Biochemist: The target is an archaeal protein containing the putative catalytic core domain of the NTP pyrophosphohydrolase MazG.

Target sequence: MVRNEREIKELKEELLKITGFIADFGTDREFNDEDVKFSTDVTDALSWVLEEISTEHFRSNAYLNIANLKKLAEKIEKRTGRKLEDYE

Starting nanobody, numbered sequentially: QVQLVESGGGLVQPGGSLRLSCVDSRSISRIYYGNWYRQAPGKERELVAALNYRGNTGYADSVKGRFTISRDNAKNTVYLQMRDLKPEDTAVYYCNLTTFRRSYGTPWGQGTQVTVSS

Co-folded model of the target and the binder:
């Protein structure tokens, strides 16, 4: 079971309105608030679920930076000797 | 309605460089997402480069290592630095900018022509 489309759209639009207001009129400190960053990323994920962003675009580095996550994992492998491929 | 102005195109020889600029005529505080598309005659518009608010960038395989997307937040401007230009880069280049509200960012401007010929 998943949440219905209307509920998802309503939350997305609420977040967009609030974060957009902060981005347009807020100070740098207000805009850089951790809740603004989190809400922005949540909005992008909801847009993908609603098919407003294609999977191809959502997986690009402009939304998901899987390439950087892999680079961080490689750095850990070199430092620790642990291997990502063995991690369960 | 958003009015995007692309500039910086021109005629260059292969191996040359150009820097494209994209500015929104409205005063906006912060750019959420910026990208460049190009369209050659008889072809569909293709995404060339993208930049998000976190500074993450993405490029089409055909331009990786040669093109760099960047922004100047103080000027609400997004740039495309093109180096080592090739004849296949010849196209009209269009930008697209969105705010954090995301209520605009789809209308295309006039574009800027880039022509690479020997």
């Amino acid at each position: 079971m998943v949440r219905n489309e209307r509920e998802i759209k309503e939350l997305k639009e609420e977040l967009l309105k609030i974060t957009g207001f902060i981005a347009d009129f807020g100070t740098d400190r207000e805009f850089n608030d951790e809740d603004v960053k989190f809400s922005t990323d949540v909005t992008d994920a909801l847009s993908w679920v609603l098919e407003e962003i294609s999977t191809e675009h959502f997986r690009s580095n402009a939304y998901l930076n899987i390439a950087n996550l892999k680079k961080l994992a490689e750095k850990i492998e070199k430092r620790t000797g642990r291997k990502l491929e063995d991690y369960e | 309605q958003v009015q995007l102005v692309e500039s910086g195109g021109g005629l260059v020889q292969p191996g040359g460089s150009l820097r494209l600029s994209c500015v929104d005529s409205r005063s906006i505080s912060r750019i959420y997402y910026g990208n460049w598309y190009r369209q050659a005659p008889g072809k569909e518009r293709e995404l060339v480069a993208a930049l998000n608010y976190r500074g993450n960038t993405g490029y089409a395989d055909s331009v990786k290592g040669r093109f760099t997307i960047s922004r100047d937040n103080a000027k609400n401007t997004v740039y495309l630095q093109m180096r080592d230009l090739k004849p296949e880069d010849t196209a009209v280049y269009y930008c697209n900018l969105t705010t954090f509200r995301r209520s605009y960012g789809t209308p295309w401007g006039q574009g800027t022509q880039v022509t690479v010929s020997s």

Structural biologist: Every structure and change in binding here is predicted, not measured.

Biochemist: Is the nanobody's Arg54Phe variant predicted to be a stronger binder than the start, or a weaker one?

Structural biologist: A weaker one. This CDR2 mutation trades a positive charge for an aromatic ring, but neither design docks convincingly, so contacts cannot explain it. The start remains our baseline.

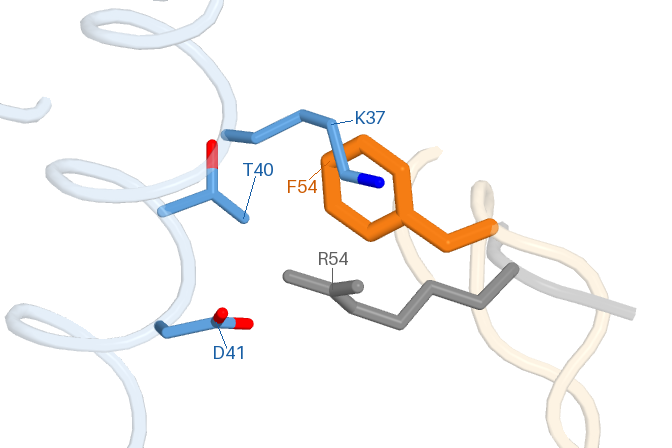
Arg54Phe near target Lys37, Thr40 and Asp41, with the old side chain gray, the new one orange and target residues blue. In every panel, a dashed line is a polar contact in that particular model; the description keeps to bonds found in a majority of the models.

Biochemist: Tell me whether Tyr33Pro/Asn52Lys gains or loses predicted affinity.

Structural biologist: It loses affinity. With proline in CDR1 and lysine in CDR2 there is still no reliable pose, and I cannot single out either mutation.

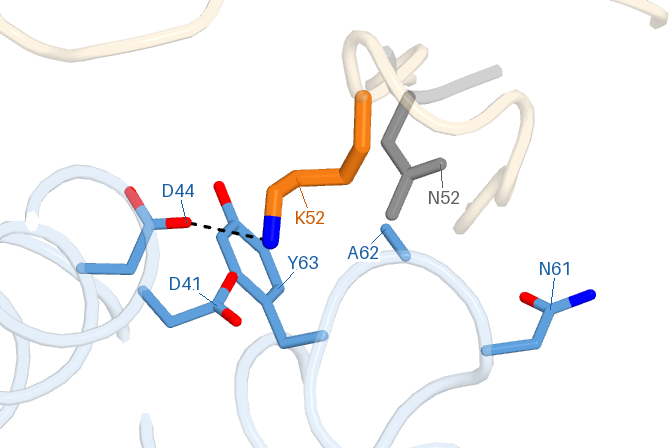
Asn52Lys near target Asp41, Asp44 and Tyr63.

Biochemist: Should I expect Tyr32Glu/Gly58Val to boost binding?

Structural biologist: No, expect a decline. CDR1 gains a negative charge and CDR2 a branched side chain, but the placement remains too uncertain to interpret.

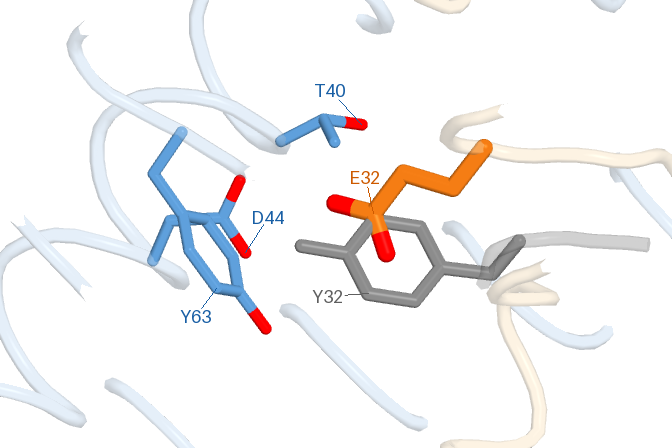
Tyr32Glu near target Thr40, Asp44 and Tyr63.

Biochemist: True or false: Arg102His is predicted to bind less tightly than the baseline.

Structural biologist: True. Histidine is shorter than this CDR3 arginine and mostly uncharged, though without a trustworthy pose the cause is unclear. We keep the starting sequence.

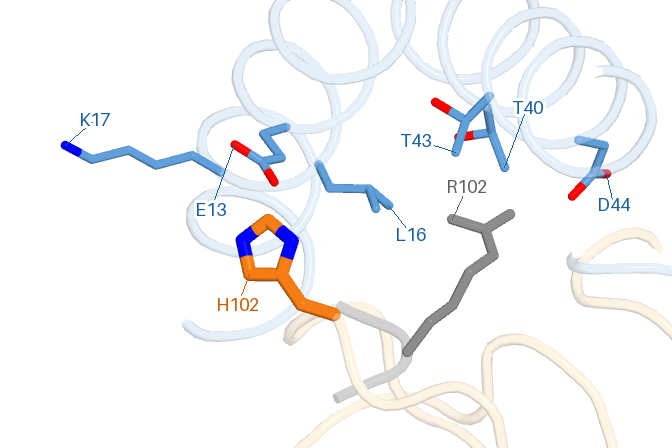
Arg102His near target Glu13, Leu16 and Asp44.

Biochemist: Which better describes Ser29Thr/Tyr32Lys in the models, stronger or weaker?

Structural biologist: Stronger, and a credible pose emerges. In CDR1, Thr29 hydrogen-bonds to the backbone of target Ala23. Lys32 lies against target Thr40, hydrogen-bonds to Thr43 and forms a salt bridge with Asp44. A positive charge plausibly suits that acidic spot, though the two mutations' effects are inseparable. Both enter the baseline.

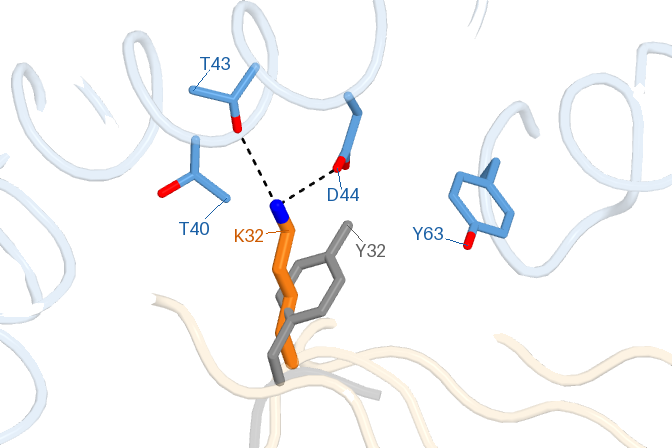
Tyr32Lys with target Thr40, Thr43 and Asp44.

Biochemist: Does Tyr33Phe/Ser103Pro gain or lose computed affinity?

Structural biologist: It gains, and both mutations stay. Without its hydroxyl, residue 33 gives up its hydrogen bond and packing with target Asp44 but still rests on Tyr63. In CDR3, Ser103 has no lasting contact, whereas proline's nonpolar ring meets target Leu16. Elsewhere, nanobody Tyr53 settles against target Phe31, and hydrogen bonds to target His57 and Ala62 appear while those to Ala23, Asp41 and Thr43 vanish. The benefit may come from this wider rearrangement.

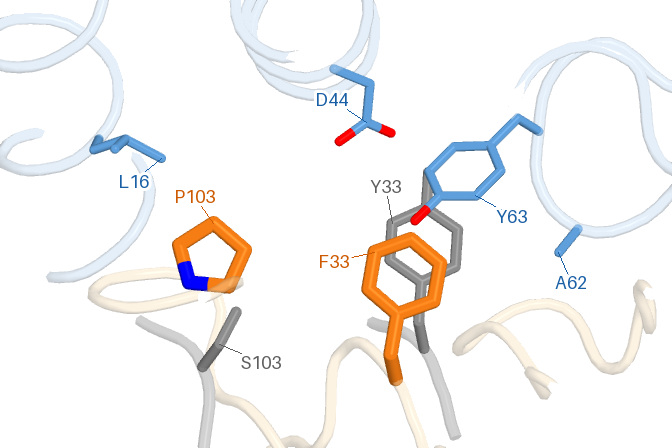
Tyr33Phe/Ser103Pro with target Leu16, Asp44 and Tyr63.

Biochemist: Should I expect tighter binding from Thr57Ile/Arg101Pro?

Structural biologist: No, expect a steep decline, with no dependable pose left. In the baseline, CDR2's Thr57 makes a backbone-to-backbone hydrogen bond with target Ala62, and CDR3's Arg101 forms a salt bridge with target Glu13 while lying along Lys17. Proline cannot supply that charge and restricts the loop, but isoleucine could also be responsible.

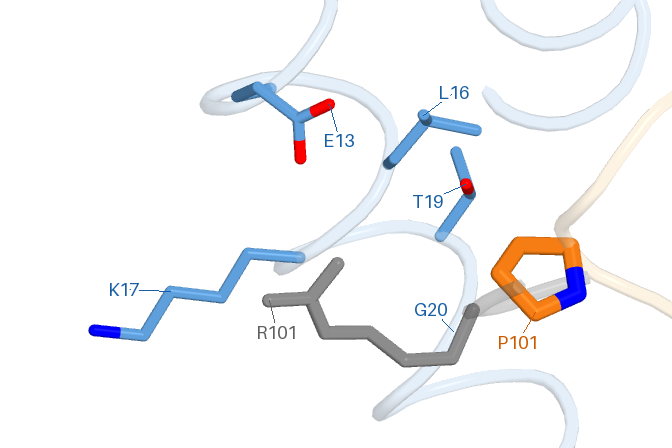
Arg101Pro near target Glu13, Leu16 and Lys17.

Biochemist: True or false: Phe33Met weakens predicted binding.

Structural biologist: False; it binds more tightly and becomes the baseline. Both side chains contact target Tyr63, but flexible methionine may fit there more comfortably than a rigid ring. Nanobody Asn35 also gains a hydrogen bond to target His57, while backbone-mediated bonds to target Glu56, His57 and Ala62 disappear.

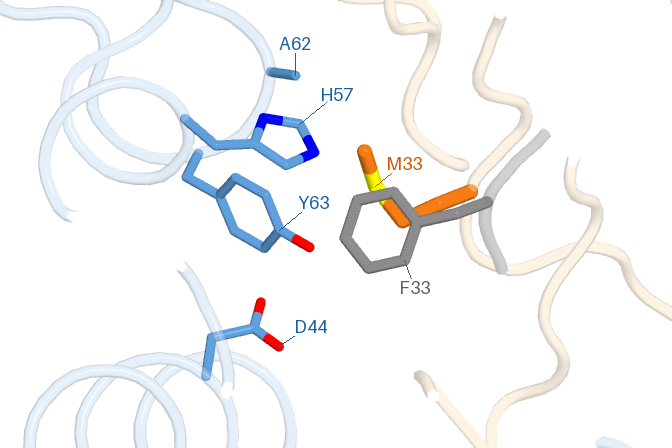
Phe33Met with target His57, Ala62 and Tyr63.

Biochemist: Is Tyr104Phe modelled as a stronger binder or a weaker one?

Structural biologist: Neither; it binds about equivalently. This CDR3 tyrosine hydrogen-bonds to target Lys12 and Glu52 and leans against Glu52. Phenylalanine keeps only the packing, suggesting that the hydroxyl adds little. Tyrosine stays.

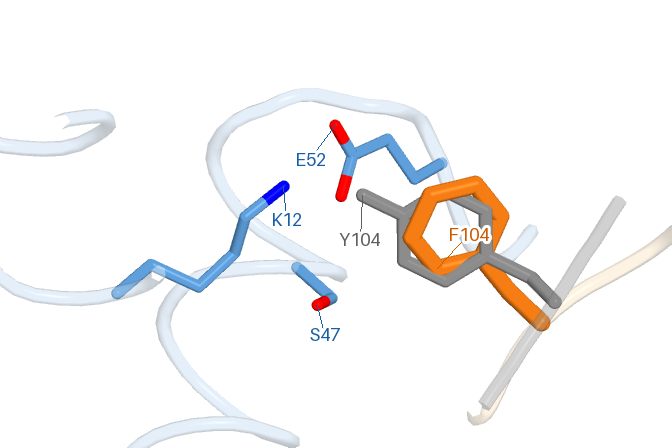
Tyr104Phe with target Lys12, Ser47 and Glu52.

Biochemist: Tell me whether Arg54Glu/Gly58Asn gains or loses affinity in the predictions.

Structural biologist: It gains, so both carry forward. Reversing the charge at 54 switches its salt bridge from target Asp41 to Lys37. Gly58 only grazes target Ser60, Asn61 and Ala62, whereas asparagine's amide nestles against target His57 and Ser60 and hydrogen-bonds to both. Either mutation could outweigh the losses: nanobody Asn35's bond to target His57, and nanobody Asn52's packing against target Ala62.

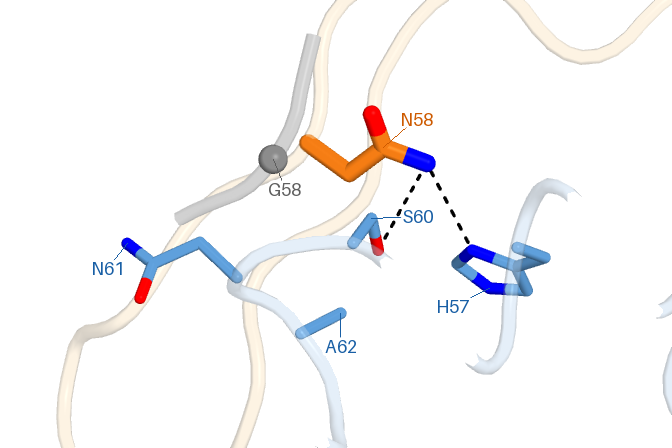
Gly58Asn with target His57, Ser60, Asn61 and Ala62.

Biochemist: Should I expect a boost from Phe100Ile?

Structural biologist: No, expect a large drop. Phe100 in CDR3 spans target Ala23, Phe31 and Thr40. Isoleucine keeps the first two, loses Thr40 and touches Thr19 and Gly20 instead, and nanobody Arg101 also reaches target Gly20. Hydrophobicity alone seems insufficient; this patch probably needs the broad, flat ring.

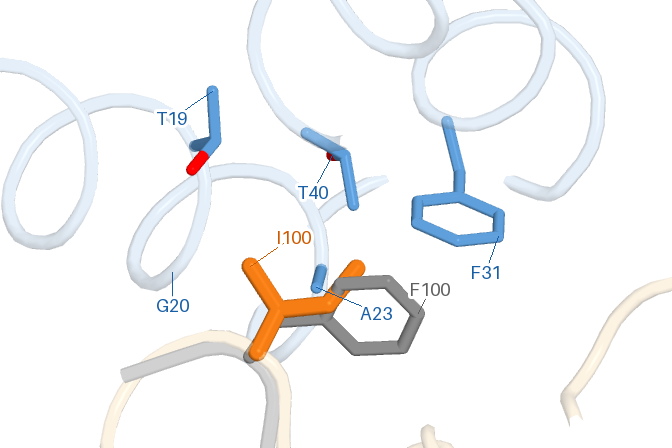
Phe100Ile with target Thr19, Gly20, Ala23, Phe31 and Thr40.

Biochemist: True or false: Glu54Gly/Tyr104Asn is computed to bind less tightly than the baseline.

Structural biologist: True. Glycine forfeits the salt bridge to target Lys37. Asn104 hydrogen-bonds to target Ser47 and Glu52, but lacks tyrosine's packing on Glu52 and its bond to Lys12. Nanobody Thr29 also loses the hydrogen bond it now makes to target Asp24's backbone. The missing charge, the missing ring or both could be to blame.

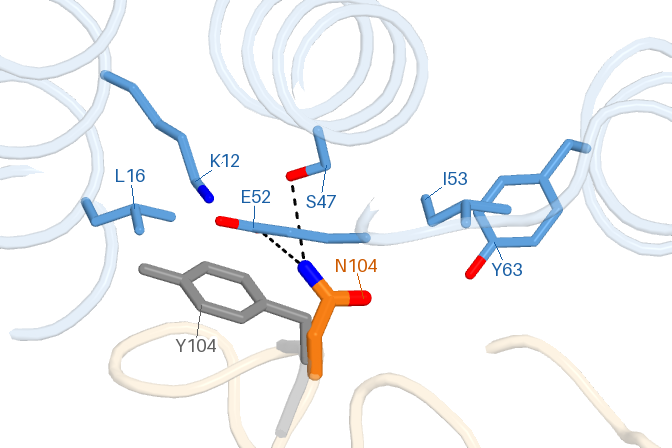
Tyr104Asn with target Lys12, Ser47 and Glu52.

Biochemist: Which is the prediction for Arg30Met, a stronger binder or a weaker one?

Structural biologist: A weaker one. Arg30 in CDR1 hydrogen-bonds to the backbones of target Ala23, Gly26 and Thr27, pairs with Asp28 and lies against Phe31. Methionine contacts target Ala23 and Phe31, and its backbone bonds to Asp24, but it cannot replace that polar network, which likely explains the decline. Nanobody Thr29 also loses its hold on target Asp24, and Asn58 its packing against target His57.

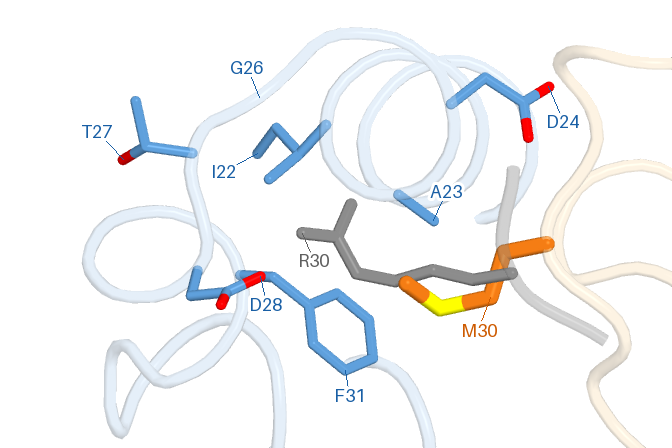
Arg30Met with target Ala23, Gly26, Thr27, Asp28 and Phe31.

Biochemist: Does Thr29Gly gain or lose modelled affinity?

Structural biologist: It loses. Threonine sits against target Asp24 and hydrogen-bonds to its backbone, while glycine scarcely reaches it. Nanobody Arg30 also loses its bond to target Gly26, so threonine may help steady CDR1. A new backbone bond from nanobody Thr57 to target Asn61 apparently does not compensate.

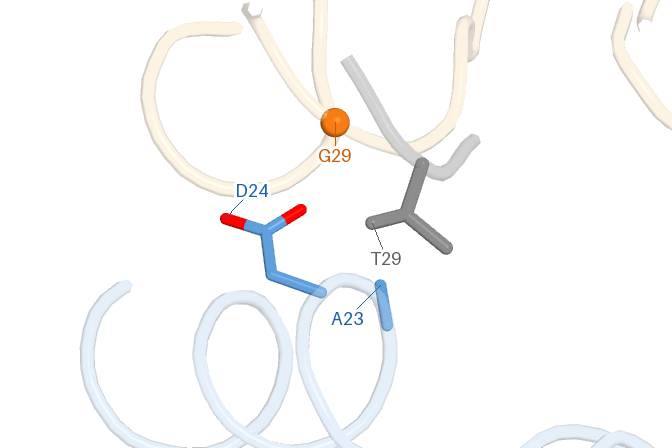
Thr29Gly with target Ala23 and Asp24.

Biochemist: Should I expect Thr98Glu to boost binding?

Structural biologist: Yes, a boost is likely, and glutamate joins the baseline. Thr98 in CDR3 has no persistent target contact and glutamate merely brushes target Tyr63, so the contacts do not explain the gain.

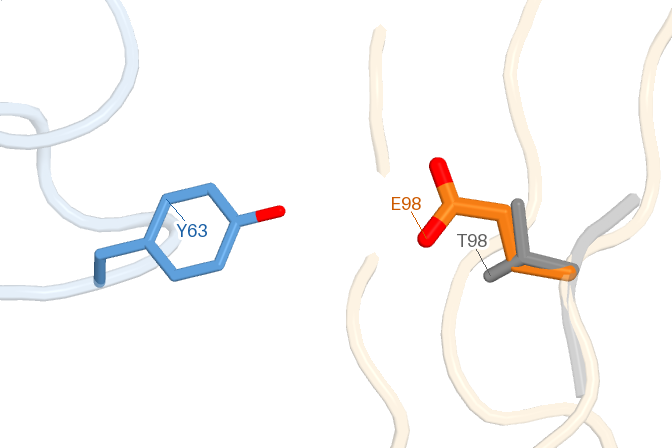
Thr98Glu near target Tyr63.

Biochemist: True or false: Ile28Ser/Met33Phe lowers predicted affinity.

Structural biologist: True, by a wide margin. Neither isoleucine nor serine at CDR1 position 28 engages the target consistently, and phenylalanine touches target Ala62 and Tyr63 just as methionine does. Nanobody Thr29 loses its bond to target Asp24's backbone, but this pair alone cannot show which mutation matters.

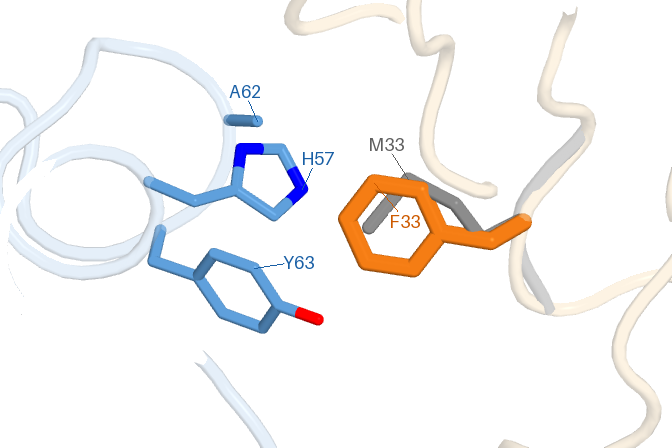
Met33Phe, from the double variant, with target His57, Ala62 and Tyr63.

Biochemist: Is Met33Phe by itself predicted to be stronger or weaker than the baseline?

Structural biologist: Much weaker, so it suffices for a large loss without Ile28Ser. Its partners are still target Ala62 and Tyr63, so the contacts offer no explanation. Together with the earlier gain from Phe33Met, this suggests that methionine's shape or flexibility fits better.

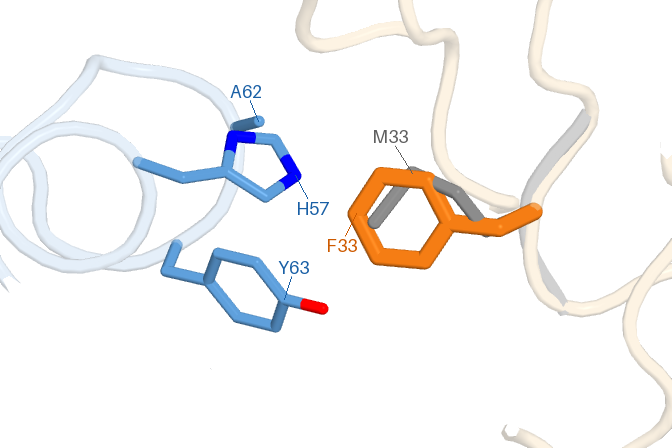
Met33Phe alone with target His57, Ala62 and Tyr63.

Biochemist: Which design comes out best overall?

Structural biologist: The one carrying Ser29Thr/Tyr32Lys/Tyr33Met/Arg54Glu/Gly58Asn/Thr98Glu/Ser103Pro. It has a confidently modelled interface and is predicted to bind far better than the start.

Final sequence: QVQLVESGGGLVQPGGSLRLSCVDSRSITRIKMGNWYRQAPGKERELVAALNYEGNTNYADSVKGRFTISRDNAKNTVYLQMRDLKPEDTAVYYCNLETFRRPYGTPWGQGTQVTVSS

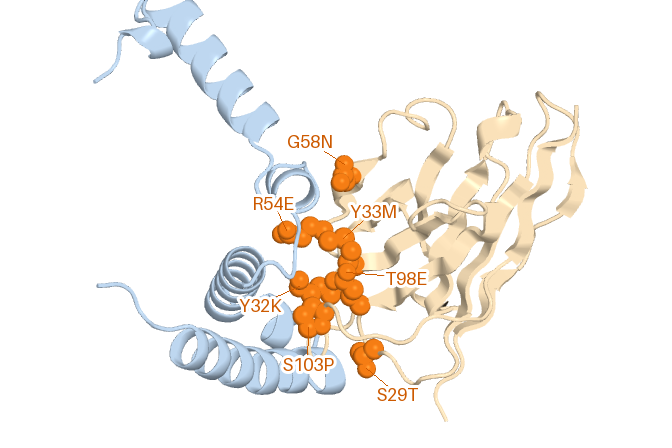
The final complex, with the target pale blue, the nanobody pale orange and side chains that differ from the start as orange spheres.

Biochemist: What does this target want from a binder?

Structural biologist: The predictions favor an aromatic ring at nanobody position 100 against target Ala23, Phe31 and Thr40, with nanobody Tyr53 sharing that patch, and flexible methionine at 33 against target Ala62 and Tyr63. They favor arginine at 30 for target Asp28 and the nearby backbone, and threonine at 29 for target Asp24. Either tyrosine or phenylalanine serves at 104 against target Glu52, and glutamate is preferred at 98 for unclear reasons.

Other preferences rest on paired mutations and are less certain: Lys32 opposite target Asp44, Glu54 opposite target Lys37, Arg101 opposite target Glu13, Asn58 beside target His57 and Ser60, and Pro103 against target Leu16.

The models argue most strongly against isoleucine at 100, phenylalanine at 33 and the Thr57Ile/Arg101Pro pair, and also against stripping the polar side chains from 29 and 30.